# A nanobody against a Treponema beta flower protein

The surface this nanobody covers is made mostly of loops, with a little strand and a helix near the end of the chain. Acidic side chains are scattered across it, among hydrophobic patches and a lysine. It belongs to a 4-fold beta flower domain-containing protein from Treponema.

Target sequence: MEYIFDKEGNPLGVVQGAYIRDMEGNPVGQLKGEHVHKLSGGYVGELKDGMILDMHKGTLGNAGYAENPGKGMHPMAHSPRPPVRTVFEDAWERLFDDGL

Starting nanobody: QVQLVESGGGMVQPGGSLRLSCAASGFTFRYYAMSWVRRAPGKGPEWVSVISNKGDSTSYADSVEGRFTISRDNAKNTLYLQMNSLKPEDTALYYCARLIRLGNELIFDYWGQGTQVTVSS

A model of the two together, with the target as the first chain:
């Protein structure tokens, strides 16, 4: 199972097929190649080194709305990993600015 | 585990006011849009109001607009509903609900136990 972490190494969610899910199993994003979009389609960042990072590729455009993926099972708990240094901004929280 | 606990209900005369609160725990409150939904006796659920995750966008059912105000305090993990100019038809069990996005839909995935509001002369 592919996990997503913050820069401090805390688990935030998982990749499941074309979806990103939080640790409750809720879908929070969609994955198009390495490009991460909100469920509504807005660009968020890139999946790199187990993180979602704003690598300034927003000119690639938006995706459409995701198909309804349903709620999933809670991912297995994961221990924190060692911190990862990067020059890019962590973009995980942008997944949640997804409209009314 | 997600918990939503409503409070502030009670009995009030027509024209009165009440303020409902919803204490949220077990999830990152500031990530989620939240809603108030009510259920009058013998009726199905009726959506009342919704507020965005940041609190910068709100919407109301026509029956309550101008009288009710939804708000949130993300530092206290609390959702509020200020209800003014209450009418007998506002009598209901009021629920706090969390919204999630599934595809192009927003759905309520968790609900509180509700707090009773009774408006009668």
């Amino acid at each position: 199972m592919e996990y997503i972490f913050d820069k401090e190494g805390n688990p935030l969610g998982v990749v499941q097929g074309a979806y990103i899910r939080d640790m409750e199993g809720n879908p929070v994003g969609q994955l198009k190649g390495e490009h991460v979009h909100k469920l509504s389609g807005g660009y968020v960042g890139e999946l790199k080194d187990g993180m979602i990072l704003d690598m300034h590729k927003g000119t690639l455009g938006n995706a459409g709305y995701a198909e309804n993926p349903g709620k999933g099972m809670h991912p297995m708990a994961h221990s924190p990993r060692p911190p990862v240094r990067t020059v890019f901004e962590d973009a995980w929280e942008r997944l949640f600015d997804d409209g009314l | 585990q997600v918990q939503l606990v409503e409070s502030g209900g009670g009995m009030v005369q027509p024209g009165g006011s009440l303020r409902l609160s919803c204490a949220a725990s077990g999830f990152t409150f500031r990530y989620y849009a939240m809603s108030w939904v009510r259920r009058a006796p013998g009726k199905g659920p009726e959506w009342v109001s919704v507020i965005s995750n940041k609190g910068d966008s709100t919407s109301y059912a026509d029956s309550v607009e101008g009288r009710f105000t939804i708000s949130r305090d993300n530092a206290k993990n609390t959702l509020y509903l200020q209800m003014n100019s209450l009418k007998p038809e506002d009598t209901a069990l009021y629920y706090c609900a969390r919204l999630i996005r599934l595809g192009n839909e927003l759905i309520f995935d968790y609900w509180g136990q509700g707090t009773q509001v009774t408006v009668s002369s």

All structures here are models, and every effect on binding is a computed estimate that no experiment has checked. Residues are numbered sequentially along each chain, without an antibody numbering scheme. Each mutant is made from the best design so far, called the baseline, and compared with it.

## The binding loops and the target's charged side chains

The first mutant swaps the nanobody's Phe27 to Leu, and computed binding is essentially unchanged. Either side chain at this CDR1 position only grazes the target's Glu24. Nearby, the nanobody gains hydrogen bonds to target residues Glu24, Asn26 and Trp92, while losing some packing against the target's Glu93 and Leu100. The position seems to tolerate a smaller hydrophobic residue, but the starting design remains the baseline.

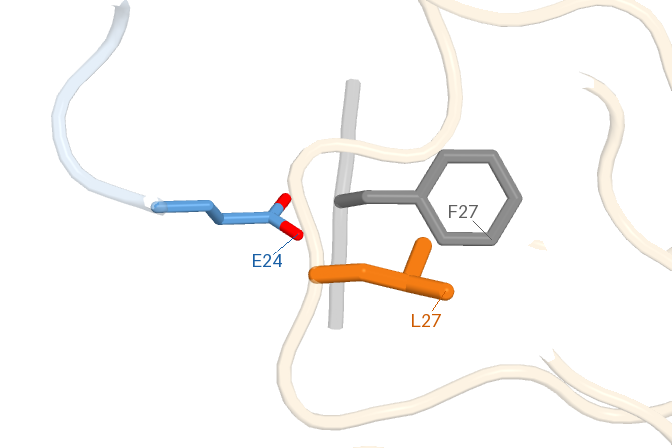
Phe27 to Leu beside the target's Glu24, with the old side chain in gray, the new one in orange and target residues in blue. In every panel, a dashed line is a polar contact in that particular model; the text counts only contacts that most of the models share.

Swapping Asn53 to Trp, Gly103 to Phe and Asp109 to Gln together is predicted to impair binding severely. In the baseline, Asn53 in CDR2 hydrogen-bonds to the target's Asp97 and Phe96 backbone. In CDR3, Gly103 lies lightly against the target loop from Tyr65 to Pro69, and Asp109 forms a salt bridge with the target's Lys71. The mutant cannot be placed reliably, so added bulk and lost charge are both only possible causes.

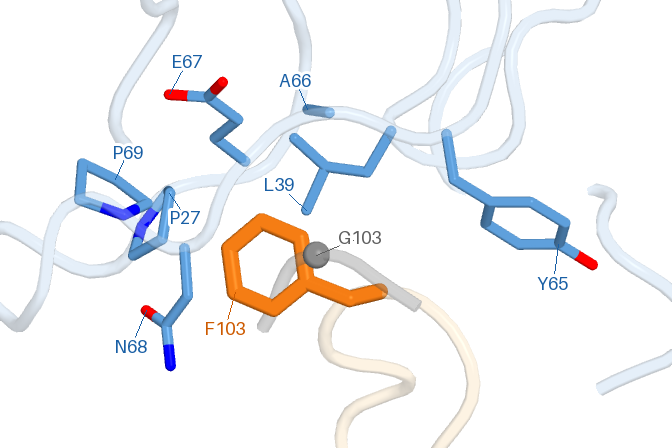
Gly103 to Phe, with the target's Pro27, Leu39 and the loop from Tyr65 to Pro69.

## CDR3 against the target's loops

With Arg101 to Asp alone, computed binding goes down sharply. The nanobody's Arg101, in CDR3, packs against the target's Leu39 and holds the target's Asp98 through both a salt bridge and a backbone hydrogen bond. No dependable pose emerges for the mutant, but aspartate is probably too short for that packing, and it would bring a negative charge toward an acidic partner.

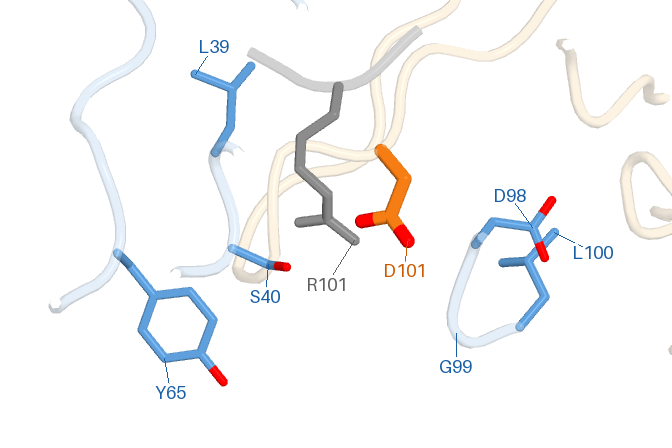
Arg101 to Asp, with target residues including Leu39, Tyr65 and Asp98.

The pair Arg30 to Lys and Leu102 to Tyr comes out behind in the prediction. Arg30 in CDR1 forms a salt bridge with Glu93 on the target's helix, which the shorter lysine hardly reaches. Leu102 in CDR3 rests on the target's Pro27 and Gly70, and tyrosine keeps those contacts while adding the target's Asn68 and Lys71, including a hydrogen bond to the Lys71 backbone. However, the nanobody's Ile100 and Asp109 lose their hold on that lysine, and its Asn53 loses the hydrogen bond to the target's Asp97. A side chain can gain contacts while the interface around it gives others up.

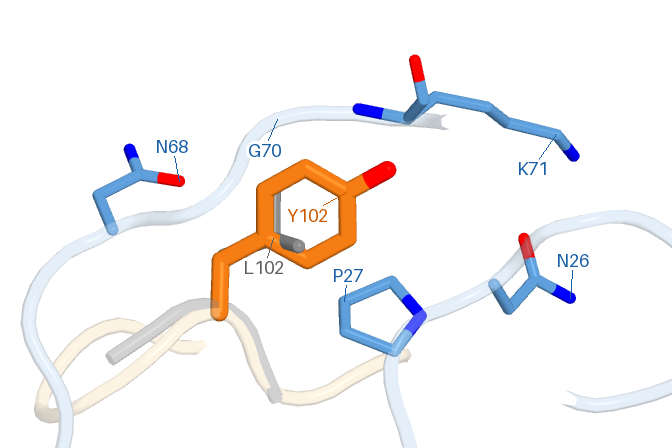
Leu102 to Tyr among the target's Asn26, Pro27, Asn68, Gly70 and Lys71.

Changing Arg101 to Gly and Leu102 to Val puts the mutant far behind in the prediction. Glycine removes the side chain that reaches the target's Leu39 and Asp98, and valine shortens the one lying on the target's Pro27 and Gly70. The resulting pose is uncertain, but CDR3 plausibly loses two neighboring supports at once.

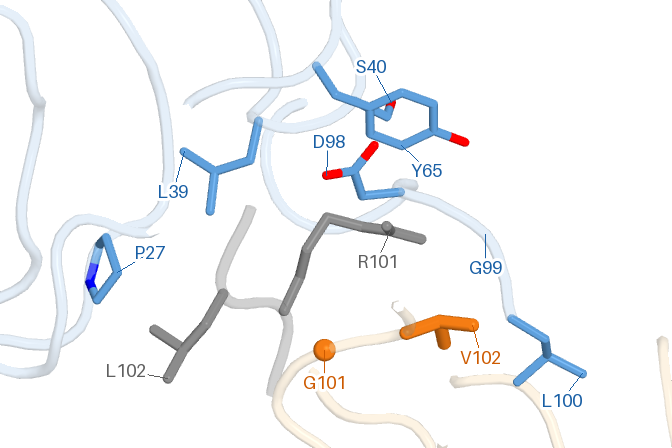
Arg101 to Gly and Leu102 to Val, laid onto the baseline's pose near the target's Pro27, Leu39 and Asp98.

Ile51 to Phe with Leu102 to Phe also lowers computed binding steeply. Ile51 in CDR2 only brushes the target's Leu100, whereas Leu102 sits directly on the target's Pro27 and Gly70. Both swaps preserve hydrophobic character, so the shape of the rings may be the difficulty. Without a trustworthy model of the complex, neither can be singled out.

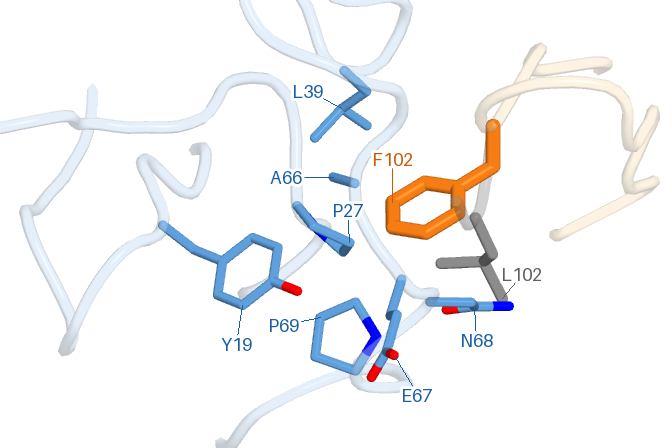
Leu102 to Phe, with the target's Tyr19, Pro27, Leu39 and Ala66 through Pro69.

On its own, Arg101 to Tyr is predicted to impair binding greatly. Tyrosine is large and can donate a hydrogen bond, but it cannot replace the salt bridge to the target's Asp98, and the mutant has no well-defined placement. Taken with the aspartate and glycine mutants, this suggests that the position needs arginine's combination of reach and positive charge.

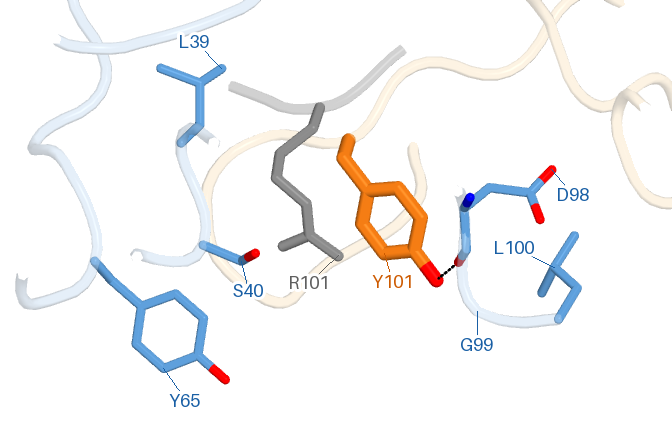
Arg101 to Tyr near the target's Leu39, Ser40, Tyr65 and Asp98.

Three conservative swaps, Ser57 to Thr, Ile100 to Val and Leu102 to Ile, together send computed binding down. In the baseline, Ser57 in CDR2 skims the target's Leu100, the nanobody's Ile100 leans on the target's Lys71, and Leu102 covers the target's Pro27 and Gly70. The new contacts cannot be read with confidence. Small changes in length or branching may be enough to spoil the fit of CDR3.

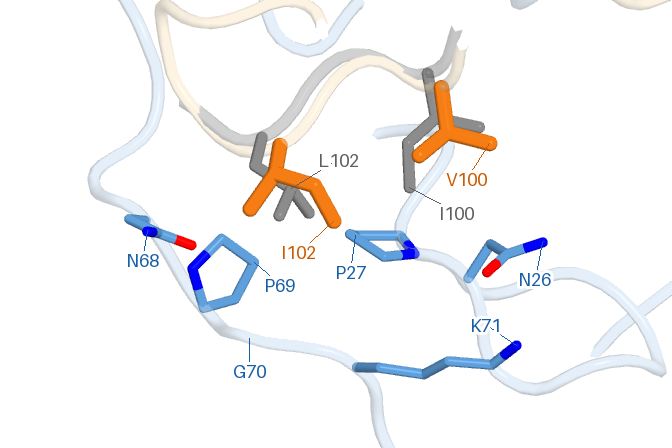
Leu102 to Ile and Ile100 to Val, with the target's Asn26, Pro27 and Asn68 through Lys71.

The single swap Leu102 to Thr falls behind the baseline in the prediction. Threonine is shorter, more polar and branched close to the backbone, so it probably covers the target's Pro27 and Gly70 less well, although its pose is unresolved. This mutant isolates a preference for leucine that the combined swaps could only suggest.

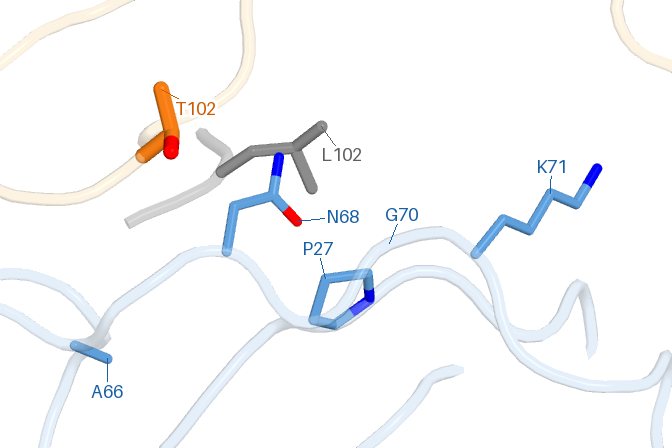
Leu102 to Thr beside the target's Pro27, Ala66, Asn68, Gly70 and Lys71.

Combining Asn53 to His, Lys54 to Tyr and Leu102 to Tyr produces a large drop in computed binding. The baseline engages the target's Asp97 from CDR2, with a hydrogen bond from Asn53 and a salt bridge from Lys54. The mutant replaces both with rings and also changes the leucine on the target's Pro27. It yields no credible pose, and any of these changes could contribute.

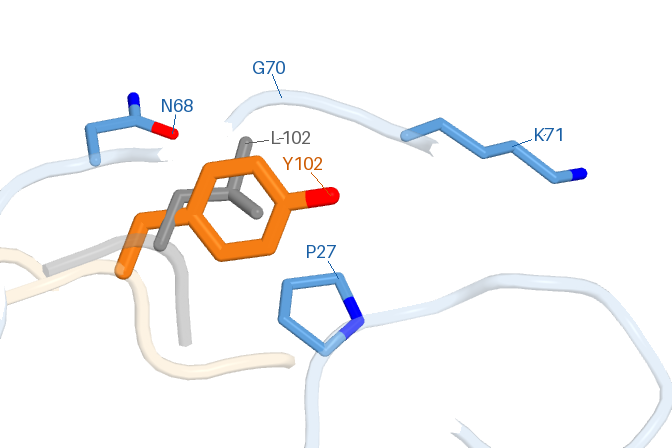
Leu102 to Tyr, with the target's Pro27, Asn68, Gly70 and Lys71.

## Around the target's terminal leucine

Ala33 to Pro is predicted to improve binding, and this mutant becomes the baseline. Alanine at this CDR1 position makes only glancing contact with the target's Leu100, and proline lightly touches both that residue and the target's Gly99. Elsewhere, the nanobody's Lys54 gains packing on the target's Asp97 and its Ser57 on the target's Leu100, while its Ile100 slips off the target's Lys71. Since proline restricts the backbone, the benefit may come from loop shape more than from direct contact.

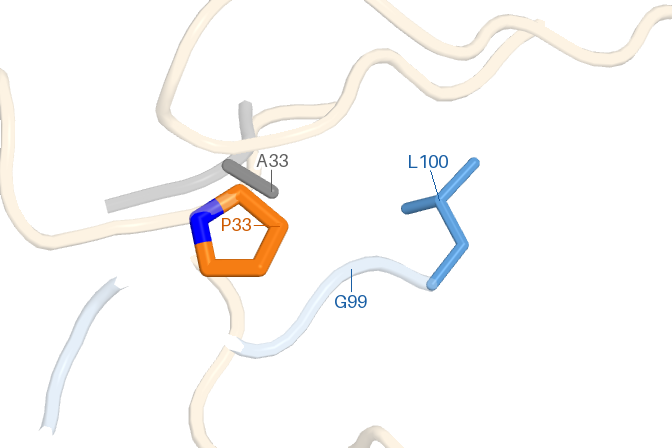
Ala33 to Pro beside the target's Gly99 and Leu100.

On this Pro33 baseline, Arg30 to Tyr, Ser52 to Ile and Ser57 to Gly come out far behind in the prediction. Tyr30 packs against the target's Glu93 and hydrogen-bonds to it, but the salt bridge is gone. In CDR2, Ile52 extends serine's contact with the target's Leu100 to the adjacent Gly99, while Gly57 makes no lasting contact. Lost charge pairing, crowding by isoleucine or a more flexible loop could each outweigh the added packing.

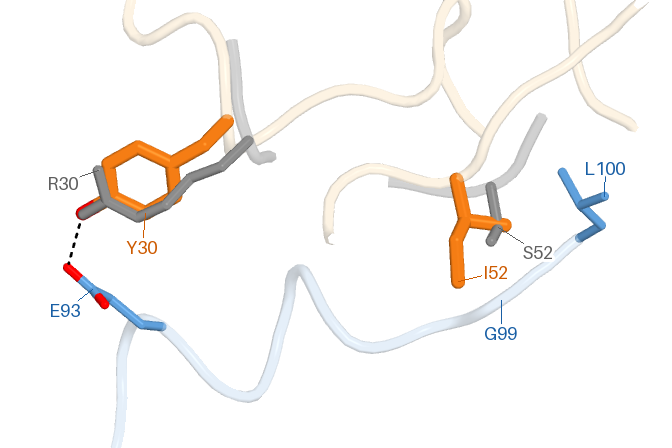
Ser52 to Ile and Arg30 to Tyr, with the target's Glu93, Gly99 and Leu100.

## The acidic patches and their hydrophobic neighbors

With Tyr32 to Arg and Thr58 to Ile, computed binding goes up, and both swaps join Pro33 in the baseline. In CDR1, tyrosine's hydrogen bond to Asp22, on a target strand, gives way to a salt bridge from arginine. Position 58 in CDR2 stays at the fringe of the target's Leu100. The nanobody's Tyr31 also gains packing on the target's Trp92, and its Ile100 returns to the target's Lys71. The new charge pair is the likelier explanation, though this mutant does not separate the swaps.

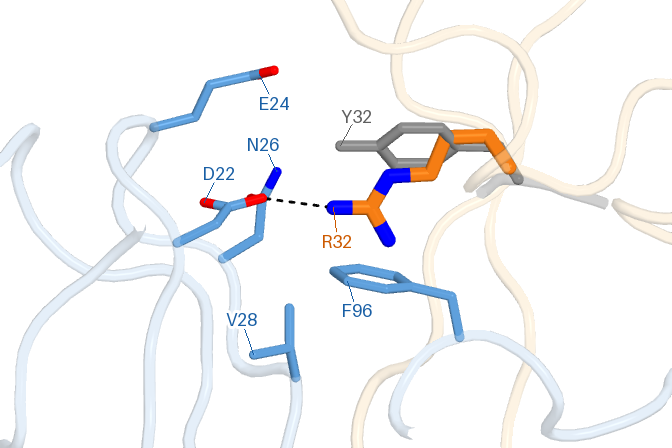
Tyr32 to Arg among the target's Asp22, Glu24, Asn26, Val28 and Phe96.

Asn53 to Leu, Ser57 to Asn and Asn104 to Phe are together predicted to impair binding heavily. Leucine's side chain cannot make Asn53's hydrogen bond to the target's Phe96 backbone. The other swaps alter residues that already pack, Ser57 against the target's Leu100 and Asn104 in CDR3 against the target's Tyr65. The modeled placement is too doubtful to show which change matters most.

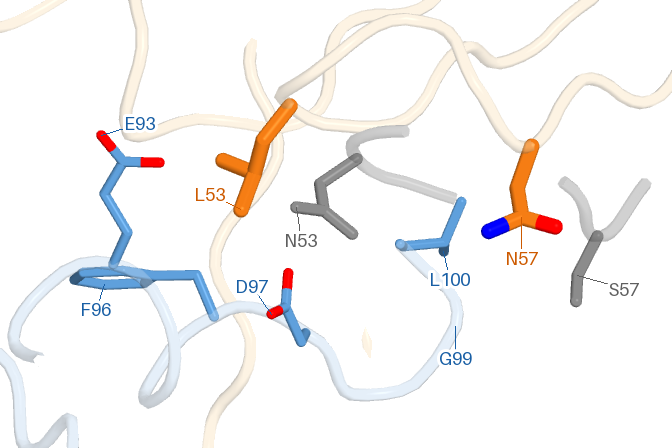
Asn53 to Leu and Ser57 to Asn near the target's Glu93, Phe96, Asp97 and Leu100.

A mutant carrying Arg32 to Phe and Asn53 to Arg comes out behind in the prediction. Arg53 looks well suited to its surroundings: it keeps the hydrogen bond to the target's Phe96 backbone, packs on that residue, and adds a hydrogen bond to the target's Glu93 backbone and a salt bridge to its Asp97. Phe32, however, loses the salt bridge to the target's Asp22 and scarcely meets the surface. The nanobody's Lys54, Ser57 and Ile100 also lose packing, and these losses appear to outweigh the gains.

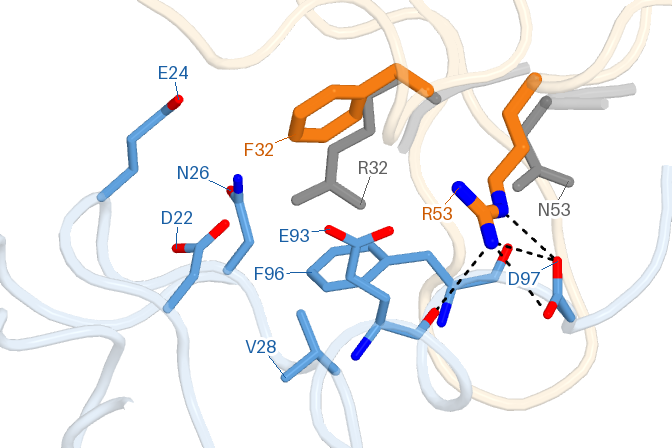
Asn53 to Arg and Arg32 to Phe, with target residues including Asp22, Glu93, Phe96 and Asp97.

After the swaps Arg30 to Lys, Arg98 to His and Gly103 to Ala, computed binding falls a long way. In the baseline, Arg30 pairs with the target's Glu93, and Arg98 in CDR3 with the target's Glu24. Lysine keeps the charge with less reach, while histidine is shorter still and mostly neutral. Alanine adds a methyl group close to the target loop around Glu67. Weakened salt bridges are a reasonable guess, but there is no reliable pose to check it against.

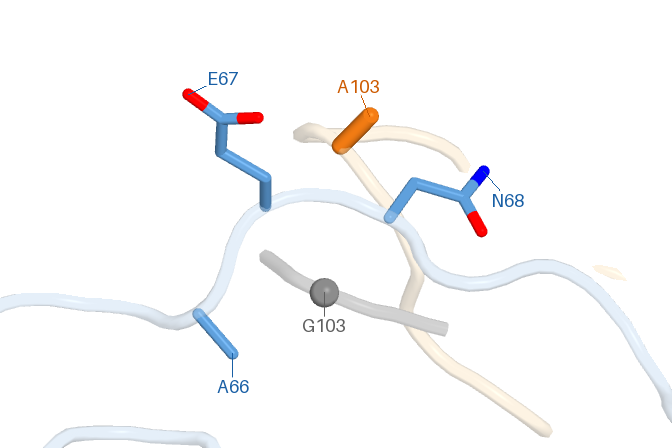
Gly103 to Ala, laid onto the baseline's pose beside the target's Ala66, Glu67 and Asn68.

Lys54 to Arg, made alone, is predicted to impair binding. Both side chains pack against the target's Asp97 and form a salt bridge with it, so the local contacts do not explain the result. Farther away, the nanobody's Ile100 loses packing on the target's Asn26, and its Arg101 loses a hydrogen bond to the target's Gly99 backbone.

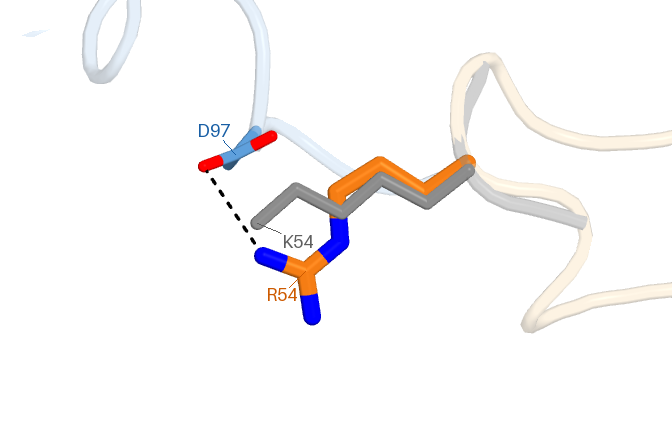
Lys54 to Arg beside the target's Asp97.

Ile51 to Val, Ser57 to Arg and Leu106 to Met come out ahead in the prediction, and all three are carried into the baseline. Each lies near the target's Leu100. Position 51 remains a marginal contact, Arg57 touches the leucine less than serine does, and Met106 in CDR3 keeps the packing of Leu106. The nanobody's Arg32 also gains contact with the target's Phe96. Flexible methionine may fit better, or the extra positive charge may suit this acidic surface, but no swap can be credited alone. The two distant contacts lost with Lys54 to Arg disappear here too, which makes them a weak explanation for that earlier result.

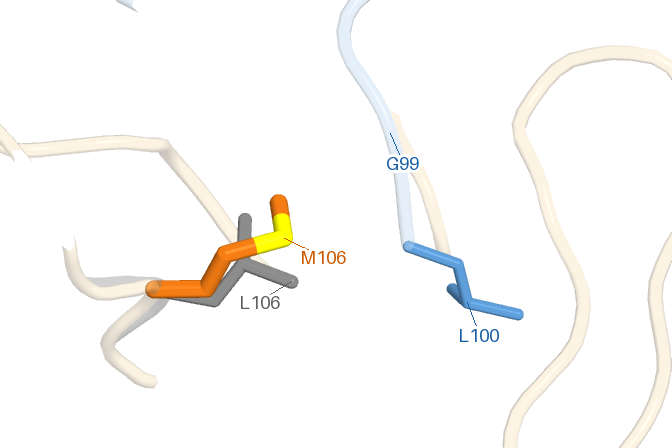
Leu106 to Met beside the target's Gly99 and Leu100.

Swapping Arg32 to Tyr, the starting residue, brings computed binding down, so arginine stays. Tyrosine still hydrogen-bonds to the target's Asp22, but lacks the salt bridge and the packing on the target's Phe96. Because Ile58 is retained, this mutant isolates position 32. A preference for a long, positively charged side chain fits both this result and the earlier phenylalanine mutant.

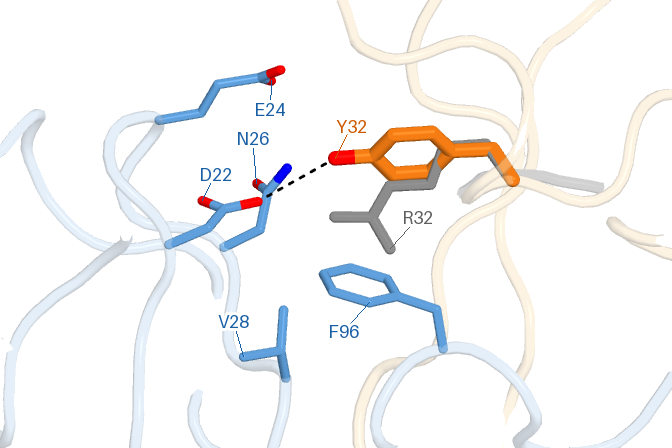
Arg32 to Tyr among the target's Asp22, Glu24, Asn26, Val28 and Phe96.

## The interface as a whole

The best design carries Tyr32 to Arg, Ala33 to Pro, Ile51 to Val, Ser57 to Arg, Thr58 to Ile and Leu106 to Met. It comes out far ahead of the starting nanobody in the prediction, and its interface is modeled with confidence.

Final nanobody: QVQLVESGGGMVQPGGSLRLSCAASGFTFRYRPMSWVRRAPGKGPEWVSVVSNKGDRISYADSVEGRFTISRDNAKNTLYLQMNSLKPEDTALYYCARLIRLGNEMIFDYWGQGTQVTVSS

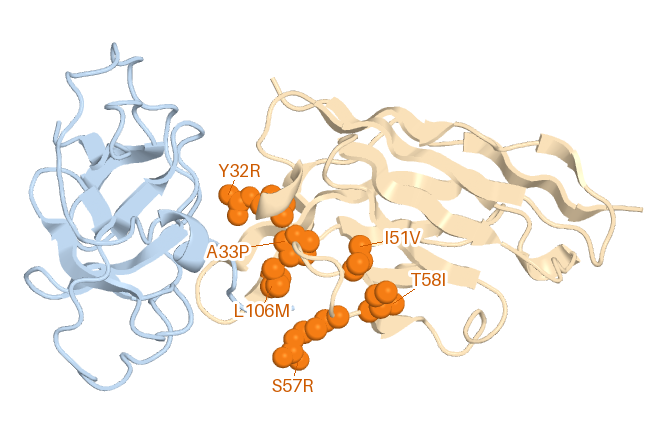
The final complex, with the target in pale blue, the nanobody in pale orange and the side chains that differ from the start as orange spheres.

The predictions favor a binder that meets this target's acidic residues with arginines. The nanobody's Arg30, Arg32, Arg98 and Arg101 pair with the target's Glu93, Asp22, Glu24 and Asp98, respectively. The evidence is strongest for Arg32 and Arg101, which are tested by single swaps and also pack against hydrophobic neighbors. Arginine is not favored everywhere: lysine does better at position 54, and the target's Lys71 is met by the nanobody's Asp109.

Between the charges, the predictions favor closely fitted packing. The nanobody's Leu102 lies on the target's Pro27 and Gly70, its Ile100 on Lys71, its Asn104 on Tyr65, and its Tyr31 on Trp92 and Phe96 of the helix. Nanobody residues Pro33, Val50, Ser52 and Met106 surround the target's Leu100, with proline at 33 favored in its own right. The small, polar Asn53 supplies a hydrogen bond to the target's backbone.

The changes the predictions most clearly disfavor are removing the positive charge at nanobody position 32 or 101 and replacing Leu102 with threonine. Every other mutant that alters Leu102 also falls behind, as do those that replace Arg30 or Asn53 or enlarge Gly103, although those swaps always come with others and their separate costs remain unknown.